# Swaps in a minibinder against a replicative DNA helicase

The target is the replicative DNA helicase of Thalassobacillus, possibly just one domain of it.

Target sequence: MILNEEAEQAVLGAILLDDAVMEKSKLKGEYFHLQRHQKIFAAIAKVHQLGEPVTLVTVTTELGKDIDAVGGVGYLSQLAASIPTLETFEHQQRLVLEALRYRKQ

Starting binder sequence: NEEETEEEEEERKEKAVRELKEYADLIVKRYKEAKEEISEEAAEYWLKKNLKNLAELIDFLLP

Folding the sequences together gives this model.
């Protein structure tokens, strides 16, 4: 499977709901297939690098004018309203990495 | 916003309220699913996290 959109959405939603999962993250923006997910993760990574909490507000602020291109605050809210767990995050992250591996074959 | 007309401000606020309502509705829907499929304790934890996100988003979009 060269794209797993549900896995990409699940890892982003988990981070937006509880940024403590960033401690378990092995993800980089380029690992996402969907362009809007790459932009969302880049904003997440920047907020985290600055030492600020990763929230809907801080990520929206970091995206700035790119917010409409990623589907707006509405899309970010939909991601956060998923039902992630710690076990779900690592499993979904593995699926994102597996899809990346197939794309690089 | 110093560059917005009154009409543009009203449209922005209406959009914000619509998006906030959609998020709130989704929170309730997924809370009910989590309560049935996982546990009441897990669903309440998840609910509290999303309601905190909603409250912060309200303050941000409707200052």
């Amino acid at each position: 499977m060269i794209l797993n959109e549900e896995a990409e959405q699940a890892v982003l939603g988990a981070i937006l709901l509880d940024d403590a999962v960033m401690e378990k993250s092995k993800l980089k923006g380029e690992y996402f297939h969907l362009q809007r997910h790459q932009k969302i993760f880049a904003a997440i990574a920047k907020v985290h690098q600055l030492g600020e909490p990763v929230t809907l507000v801080t990520v929206t602020t970091e995206l700035g004018k790119d917010i409409d291109a990623v589907g707006g605050v509405g899309y970010l809210s939909q991601l956060a309203a998923s039902i992630p767990t710690l076990e779900t995050f690592e499993h979904q992250q593995r699926l994102v990495l597996e899809a990346l591996r197939y794309r690089k074959q | 916003n110093e560059e917005e007309t009154e009409e543009e401000e009203e449209e922005r606020k209406e959009k914000a309220v619509r998006e906030l309502k959609e998020y709130a509705d989704l929170i309730v829907k997924r809370y009910k699913e989590a309560k049935e499929e996982i546990s009441e304790e897990a669903a309440e934890y998840w609910l509290k996290k999303n309601l905190k996100n909603l409250a912060e988003l309200i303050d941000f979009l409707l200052p």

Every structure and binding outcome here comes from computation, not experiment.

## Trial 1: K to H at position 49, N to I at 53, F to L at 60

The starting binder is the first reference, the design to beat. Its K49 rests on target L17, N53 on target L56, and F60 on target V57 and T60. Does predicted binding rise after these swaps?

No, it falls sharply. Binder H49 and I53 both meet target L17, and L60 adds target L56 and V73. These contacts do not explain the drop, and no swap can be blamed alone.

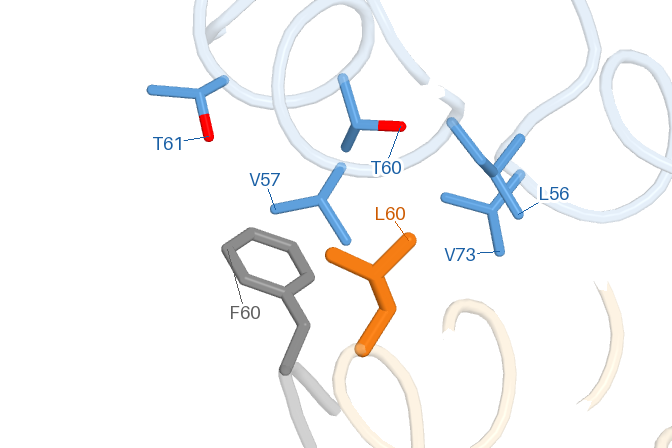
F to L at position 60 (old side chain gray, new orange), with target L56, V57, T60 and V73 in blue. Throughout, dashed lines are the polar contacts of just the one model drawn; the text goes by what most predictions agree on, which may be fewer bonds.

## Trial 2: A to V at position 34, E to K at 56, L to I at 57

Binder A34 has no steady partner, E56 grazes target T55 and V57, and L57 touches target L56 and V73. What is the expected effect on binding?

It is expected to diminish greatly. Binder V34 reaches target P84 and I57 adds target V57, which K56 only brushes. Added contacts evidently need not mean a better fit.

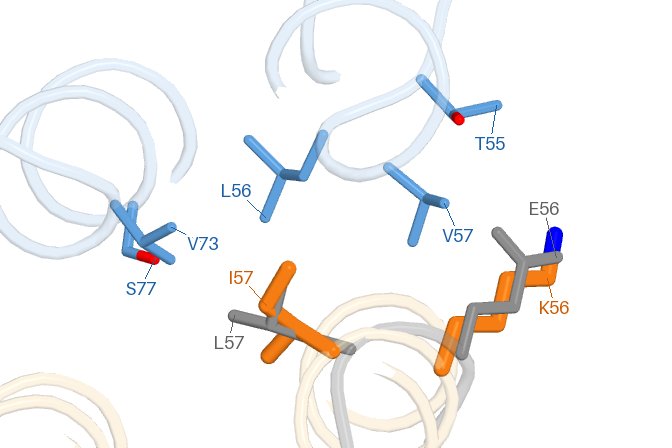
L to I at position 57 and E to K at 56, near target T55, L56, V57 and V73.

## Trial 3: N to A at position 53

N53, on the binder's second helix, lies against target L56. Should this swap count as a gain of binding?

Yes, a gain is predicted, and this variant becomes the reference. Binder A53 only skims target L17 and L56. A small nonpolar side chain may suit these leucines by avoiding both crowding and burial of a polar amide.

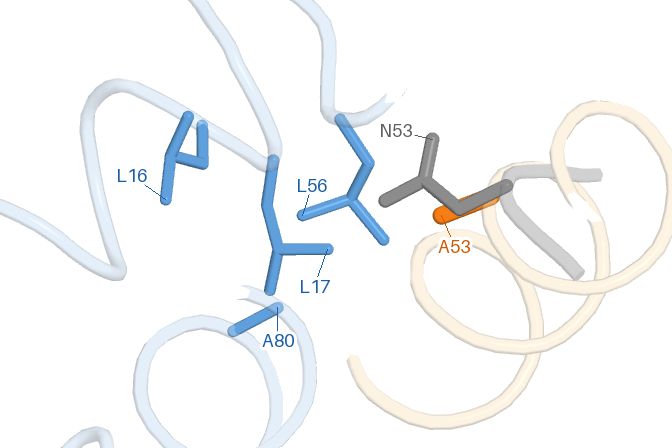
N to A at position 53, near target L17 and L56.

## Trial 4: L to N at position 26

L26, on the binder's first helix, contacts target Q78 and A81. Does the swap strengthen, weaken or preserve binding?

It preserves it, by this prediction, and the reference stands. Binder N26 just grazes target A81, suggesting that the leucine's packing is dispensable.

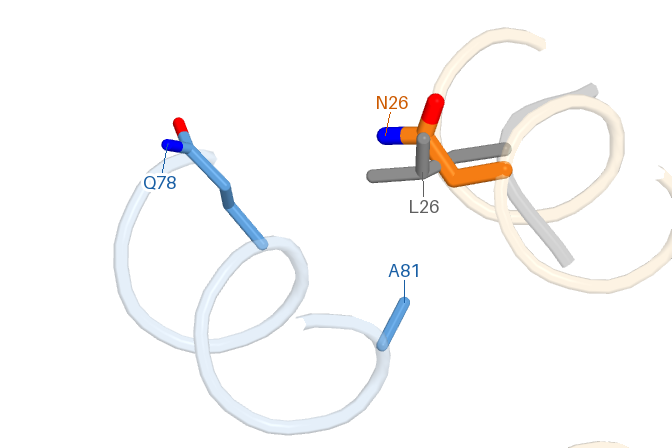
L to N at position 26, near target Q78 and A81.

## Trial 5: E to R at position 19, R to S at 30, I to K at 38

Binder E19 brushes target V73 and G74, R30 hydrogen-bonds to the target's A81 backbone, and I38 rests on target T85. What do the swaps do to affinity?

They greatly reduce predicted affinity. The binder can no longer be placed reliably, so contacts offer no explanation.

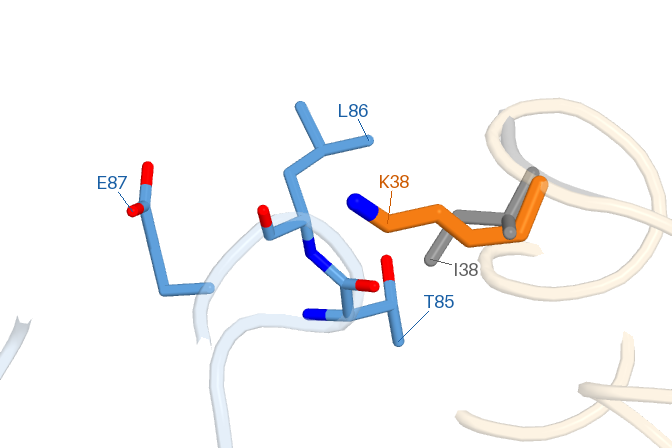
I to K at position 38, overlaid on the reference pose, near target T85, L86 and E87.

## Trial 6: N to F at position 50

Binder N50, on the second helix, touches target L17. Does this variant bind less well than the reference?

Yes, far less well, as modelled. Binder F50 contacts target L17 and A80, while binder Y23 loses target L56. The rigid ring probably fits poorly beside target backbone groups to which it cannot hydrogen-bond.

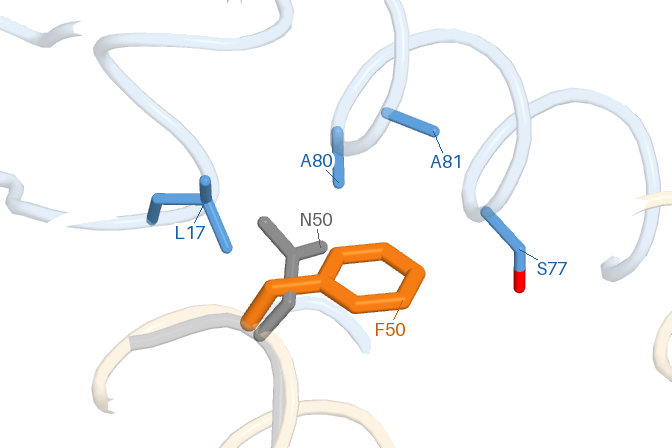
N to F at position 50, near target L17, A80 and A81.

## Trial 7: I to V at position 27, W to I at 46, N to K at 50

Binder I27 has no lasting contact, W46 rests on target A81, and N50 on target L17. Does predicted binding rise?

Yes, it rises, and all three swaps enter the reference. Binder V27 meets target A81, and I46 lies against target L17 and loop residues I83, P84 and T85. Binder K50 keeps target L17 and hydrogen-bonds to the backbone of target A81 and I83. Lysine plausibly offers a nonpolar stem to the leucine and an amine to the carbonyls, though the credit cannot be divided among the swaps.

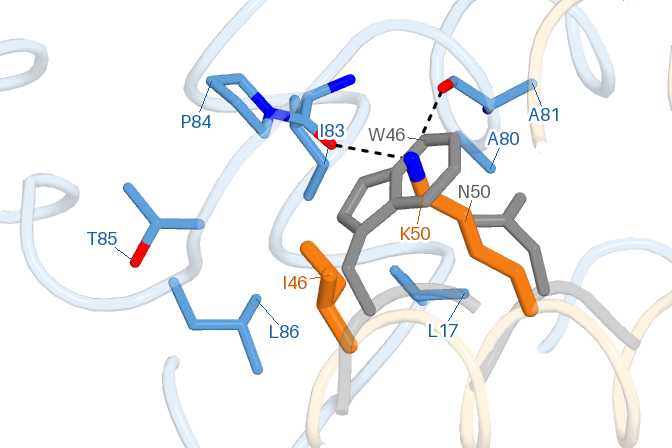
W to I at position 46 and N to K at 50, near target L17, A81, I83, P84 and T85.

## Trial 8: I to K at position 38

Binder I38 sits against P84 and T85 in the target's loop. What effect on binding is expected?

Essentially none is expected, and the reference stays. Binder K38 finds no steady partner, so the isoleucine's contacts appear to matter little.

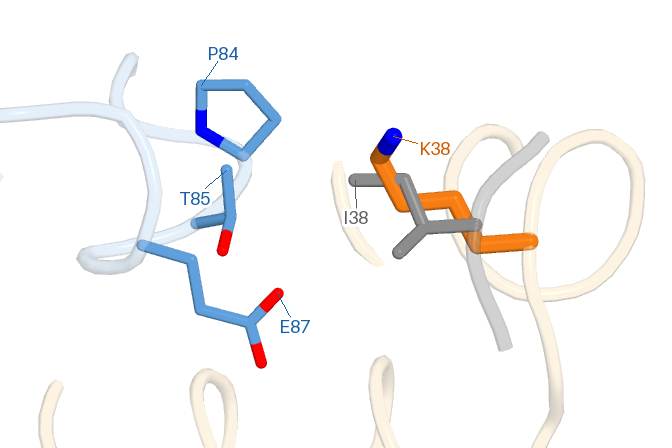
I to K at position 38, near target P84, T85 and E87.

## Trial 9: R to N at position 30

Binder R30 touches target S82 and hydrogen-bonds to its backbone. Is this a gain-of-binding variant?

No, the predicted effect is neutral, and arginine stays. Binder N30 still touches target S82 and bonds to the target's A81 backbone instead, so one hydrogen bond may replace the other.

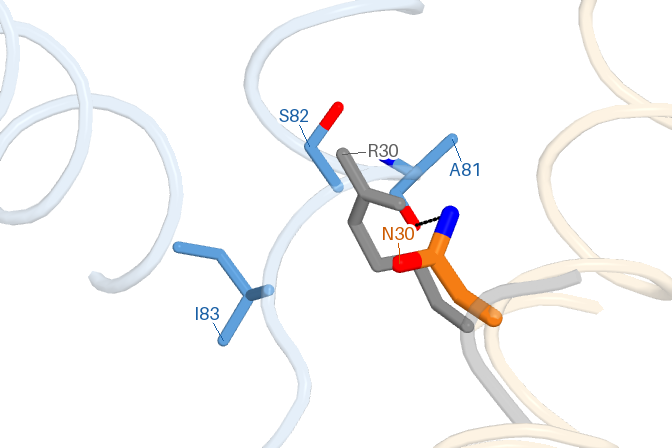
R to N at position 30, near target A81, S82 and I83.

## Trial 10: L to K at position 26, K to H at 49, K to D at 50

Binder L26 contacts target A81 and S82, K49 forms a salt bridge with target D18, and K50 bonds to the target backbone. Is binding strengthened, weakened or preserved?

It is severely weakened, by this prediction, and no dependable binding arrangement emerges. Aspartate cannot donate lysine's hydrogen bonds, and mostly uncharged histidine is a poor salt-bridge partner. Either could contribute, but neither is tested alone.

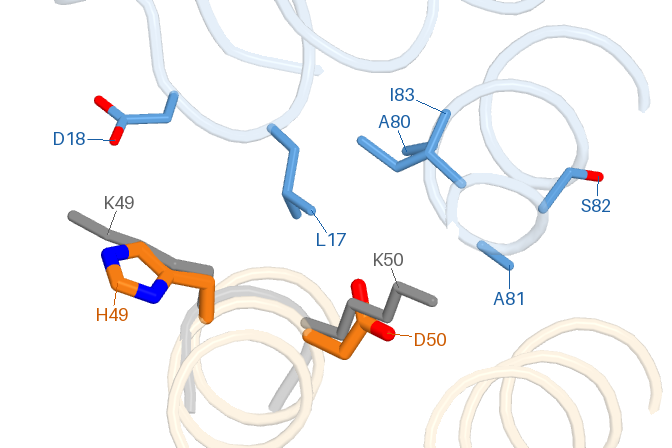
K to D at position 50 and K to H at 49, overlaid on the reference pose, near target L17, D18, A81 and I83.

## Trial 11: E to K at position 22, Y to E at 23, I to E at 46

Binder E22 grazes target Q78, Y23 covers target S77 and A81, and I46 contacts target L17 and I83 through T85. What happens to affinity?

Computed affinity drops steeply. Binder K22 has no steady contact, and E23 meets target Q78 and A81. Binder E46 hydrogen-bonds to target T85 and the L86 backbone but leaves L17, I83 and P84. The new bonds may not repay the lost nonpolar packing, although no swap is isolated.

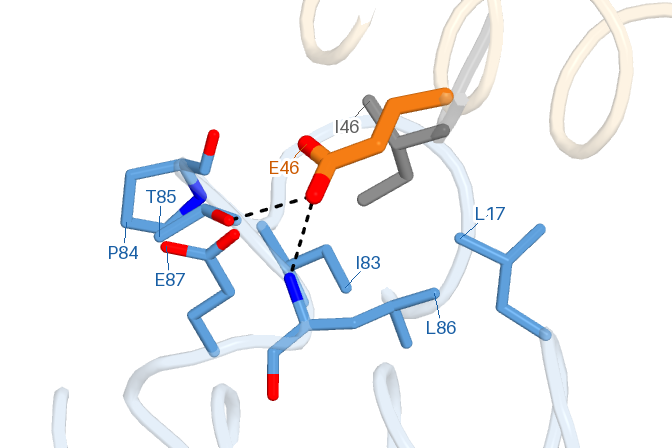
I to E at position 46, near target L17 and I83 through E87.

## Trial 12: K to Y at position 50

Binder K50 touches target L17 and bonds to the backbone of target A81 and I83. Does the variant bind less well than the reference?

Yes, it is predicted to bind less well. Binder Y50 keeps the packing and the bond to target I83 but loses the bond to A81. A hydroxyl on a stiff ring probably substitutes only partly for a flexible amine.

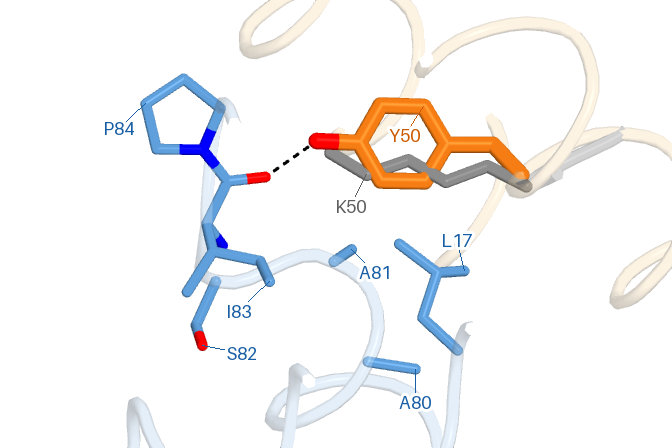
K to Y at position 50, near target L17, A81 and I83.

## Trial 13: L to N at position 26

In the current reference, binder L26 lies against target A81 and S82. Does predicted binding rise after the swap?

No, it stays about flat, and leucine is retained. Binder N26 hydrogen-bonds to target Q78 and S82, perhaps only offsetting the cost of taking those polar groups out of water.

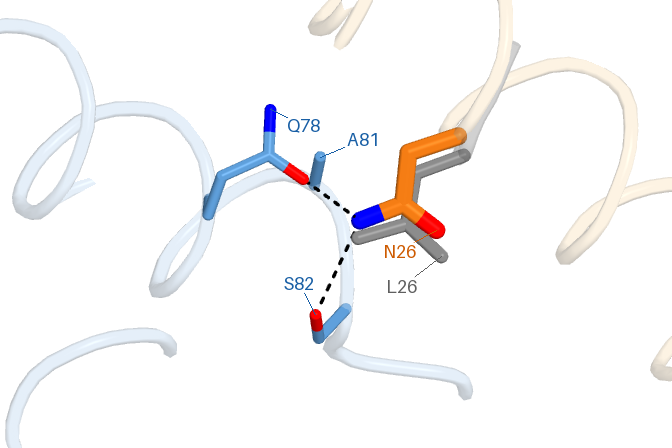
L to N at position 26, near target Q78, A81 and S82.

## Trial 14: Y to W at position 23, I to H at 38, K to W at 50

Binder Y23 touches target S77 and A81, I38 touches target P84 and T85, and K50 bonds to the target backbone. What is the expected effect?

Binding is expected to diminish greatly. Binder W23 keeps only target S77, and H38 only target P84. Binder W50 contacts target L17, A80 and A81 without hydrogen bonds, a plausible cause, though the other swaps may contribute.

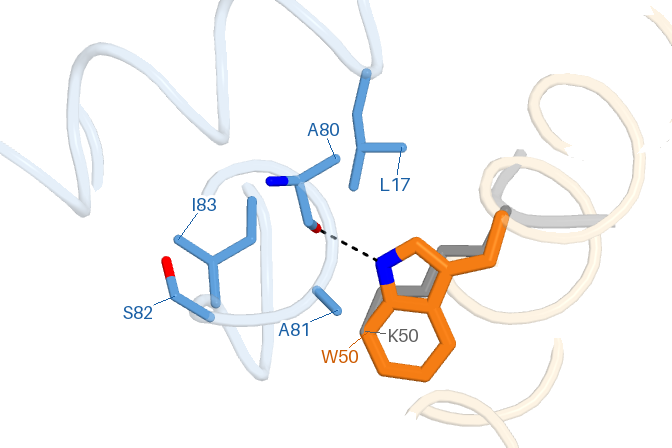
K to W at position 50, near target L17, A80, A81 and I83.

## Trial 15: E to Q at position 19

Binder E19 rests on target G74. Should this variant be considered a gain of binding?

No, modelled binding is about the same, and the reference holds. Binder Q19 merely skims target V73 and G74, and the negative charge seems unnecessary.

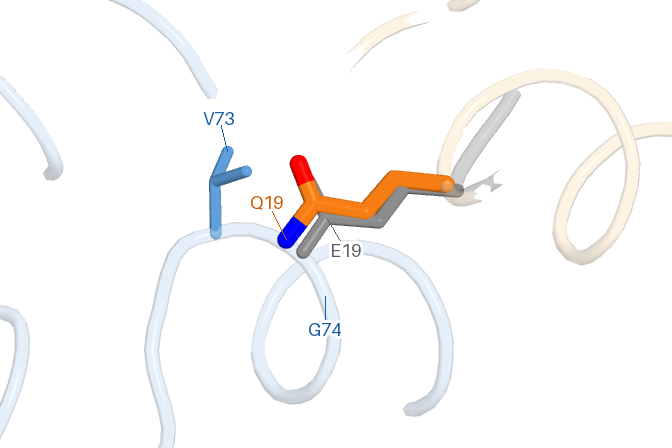
E to Q at position 19, near target V73 and G74.

## Trial 16: I to F at position 46

Binder I46 spans target L17, I83, P84 and T85. Does the swap strengthen, weaken or preserve binding?

It weakens it, by this prediction. Binder F46 gains target A81 but gives up L17 and T85. Both side chains are hydrophobic, so shape is the likely difference.

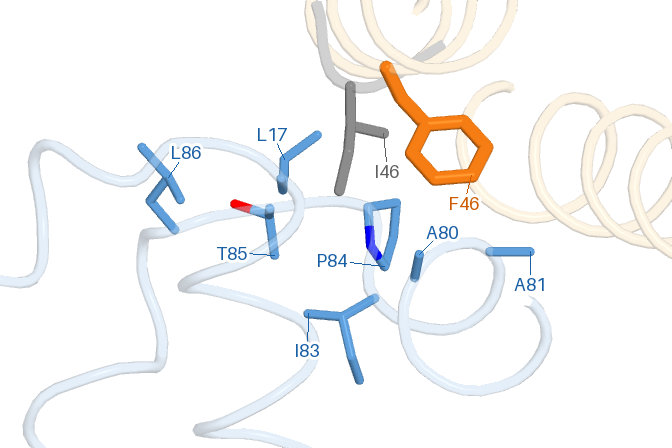
I to F at position 46, near target L17, A81, I83, P84 and T85.

## Trial 17: Y to I at position 45, I to M at 46, K to W at 49

Binder Y45 touches target L86, I46 spans target L17 and the loop, and K49 pairs with target D18. What do the swaps do to affinity?

They leave predicted affinity about the same and are not kept. Binder I45 loses contact, M46 follows target I83 through L86, and W49 covers target L17, D18 and L86. New packing may compensate for the lost salt bridge.

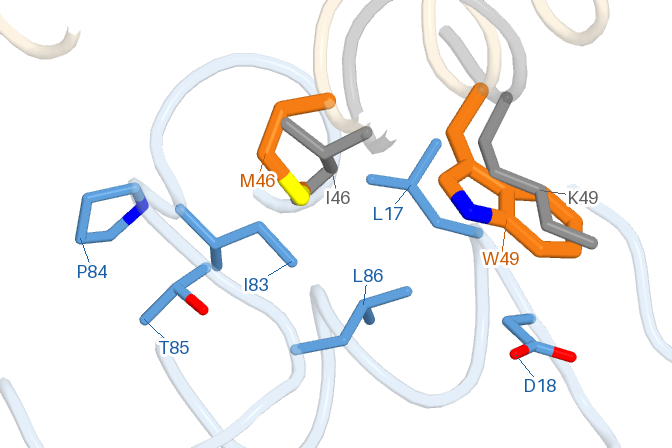
I to M at position 46 and K to W at 49, near target L17, D18 and I83 through L86.

## What this target wants from a binder

The best design carries the swaps of trials 3 and 7 and is predicted to bind far better than the start.

Final sequence: NEEETEEEEEERKEKAVRELKEYADLVVKRYKEAKEEISEEAAEYILKKKLKALAELIDFLLP

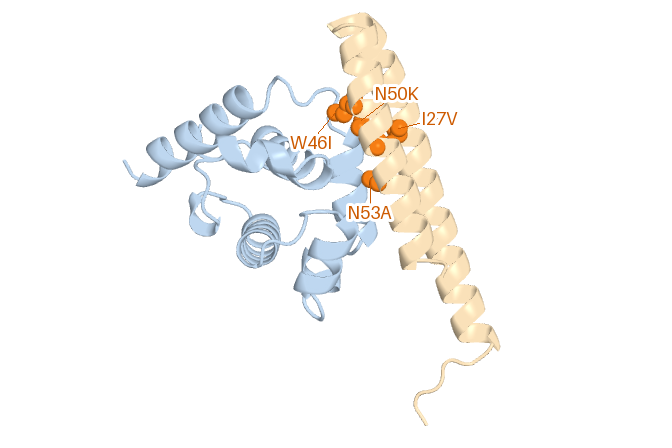
The final complex, with the target pale blue, the binder pale orange and changed side chains as orange spheres.

The predictions favor an interface built on the binder's second helix: small alanine at 53, an aliphatic side chain such as isoleucine at 46 along the target's I83 to T85 loop, and lysine at 50 bonding to the backbone of target A81 and I83. Binder Y23, V27, K49, L57 and F60 add contacts, though none is tested alone. Binder positions 19, 26, 30 and 38 each tolerate the polar swap tried singly.

The predictions disfavor aromatic rings at 50 and phenylalanine at 46. Acidic residues at either position also look unfavorable, though only in combined swaps.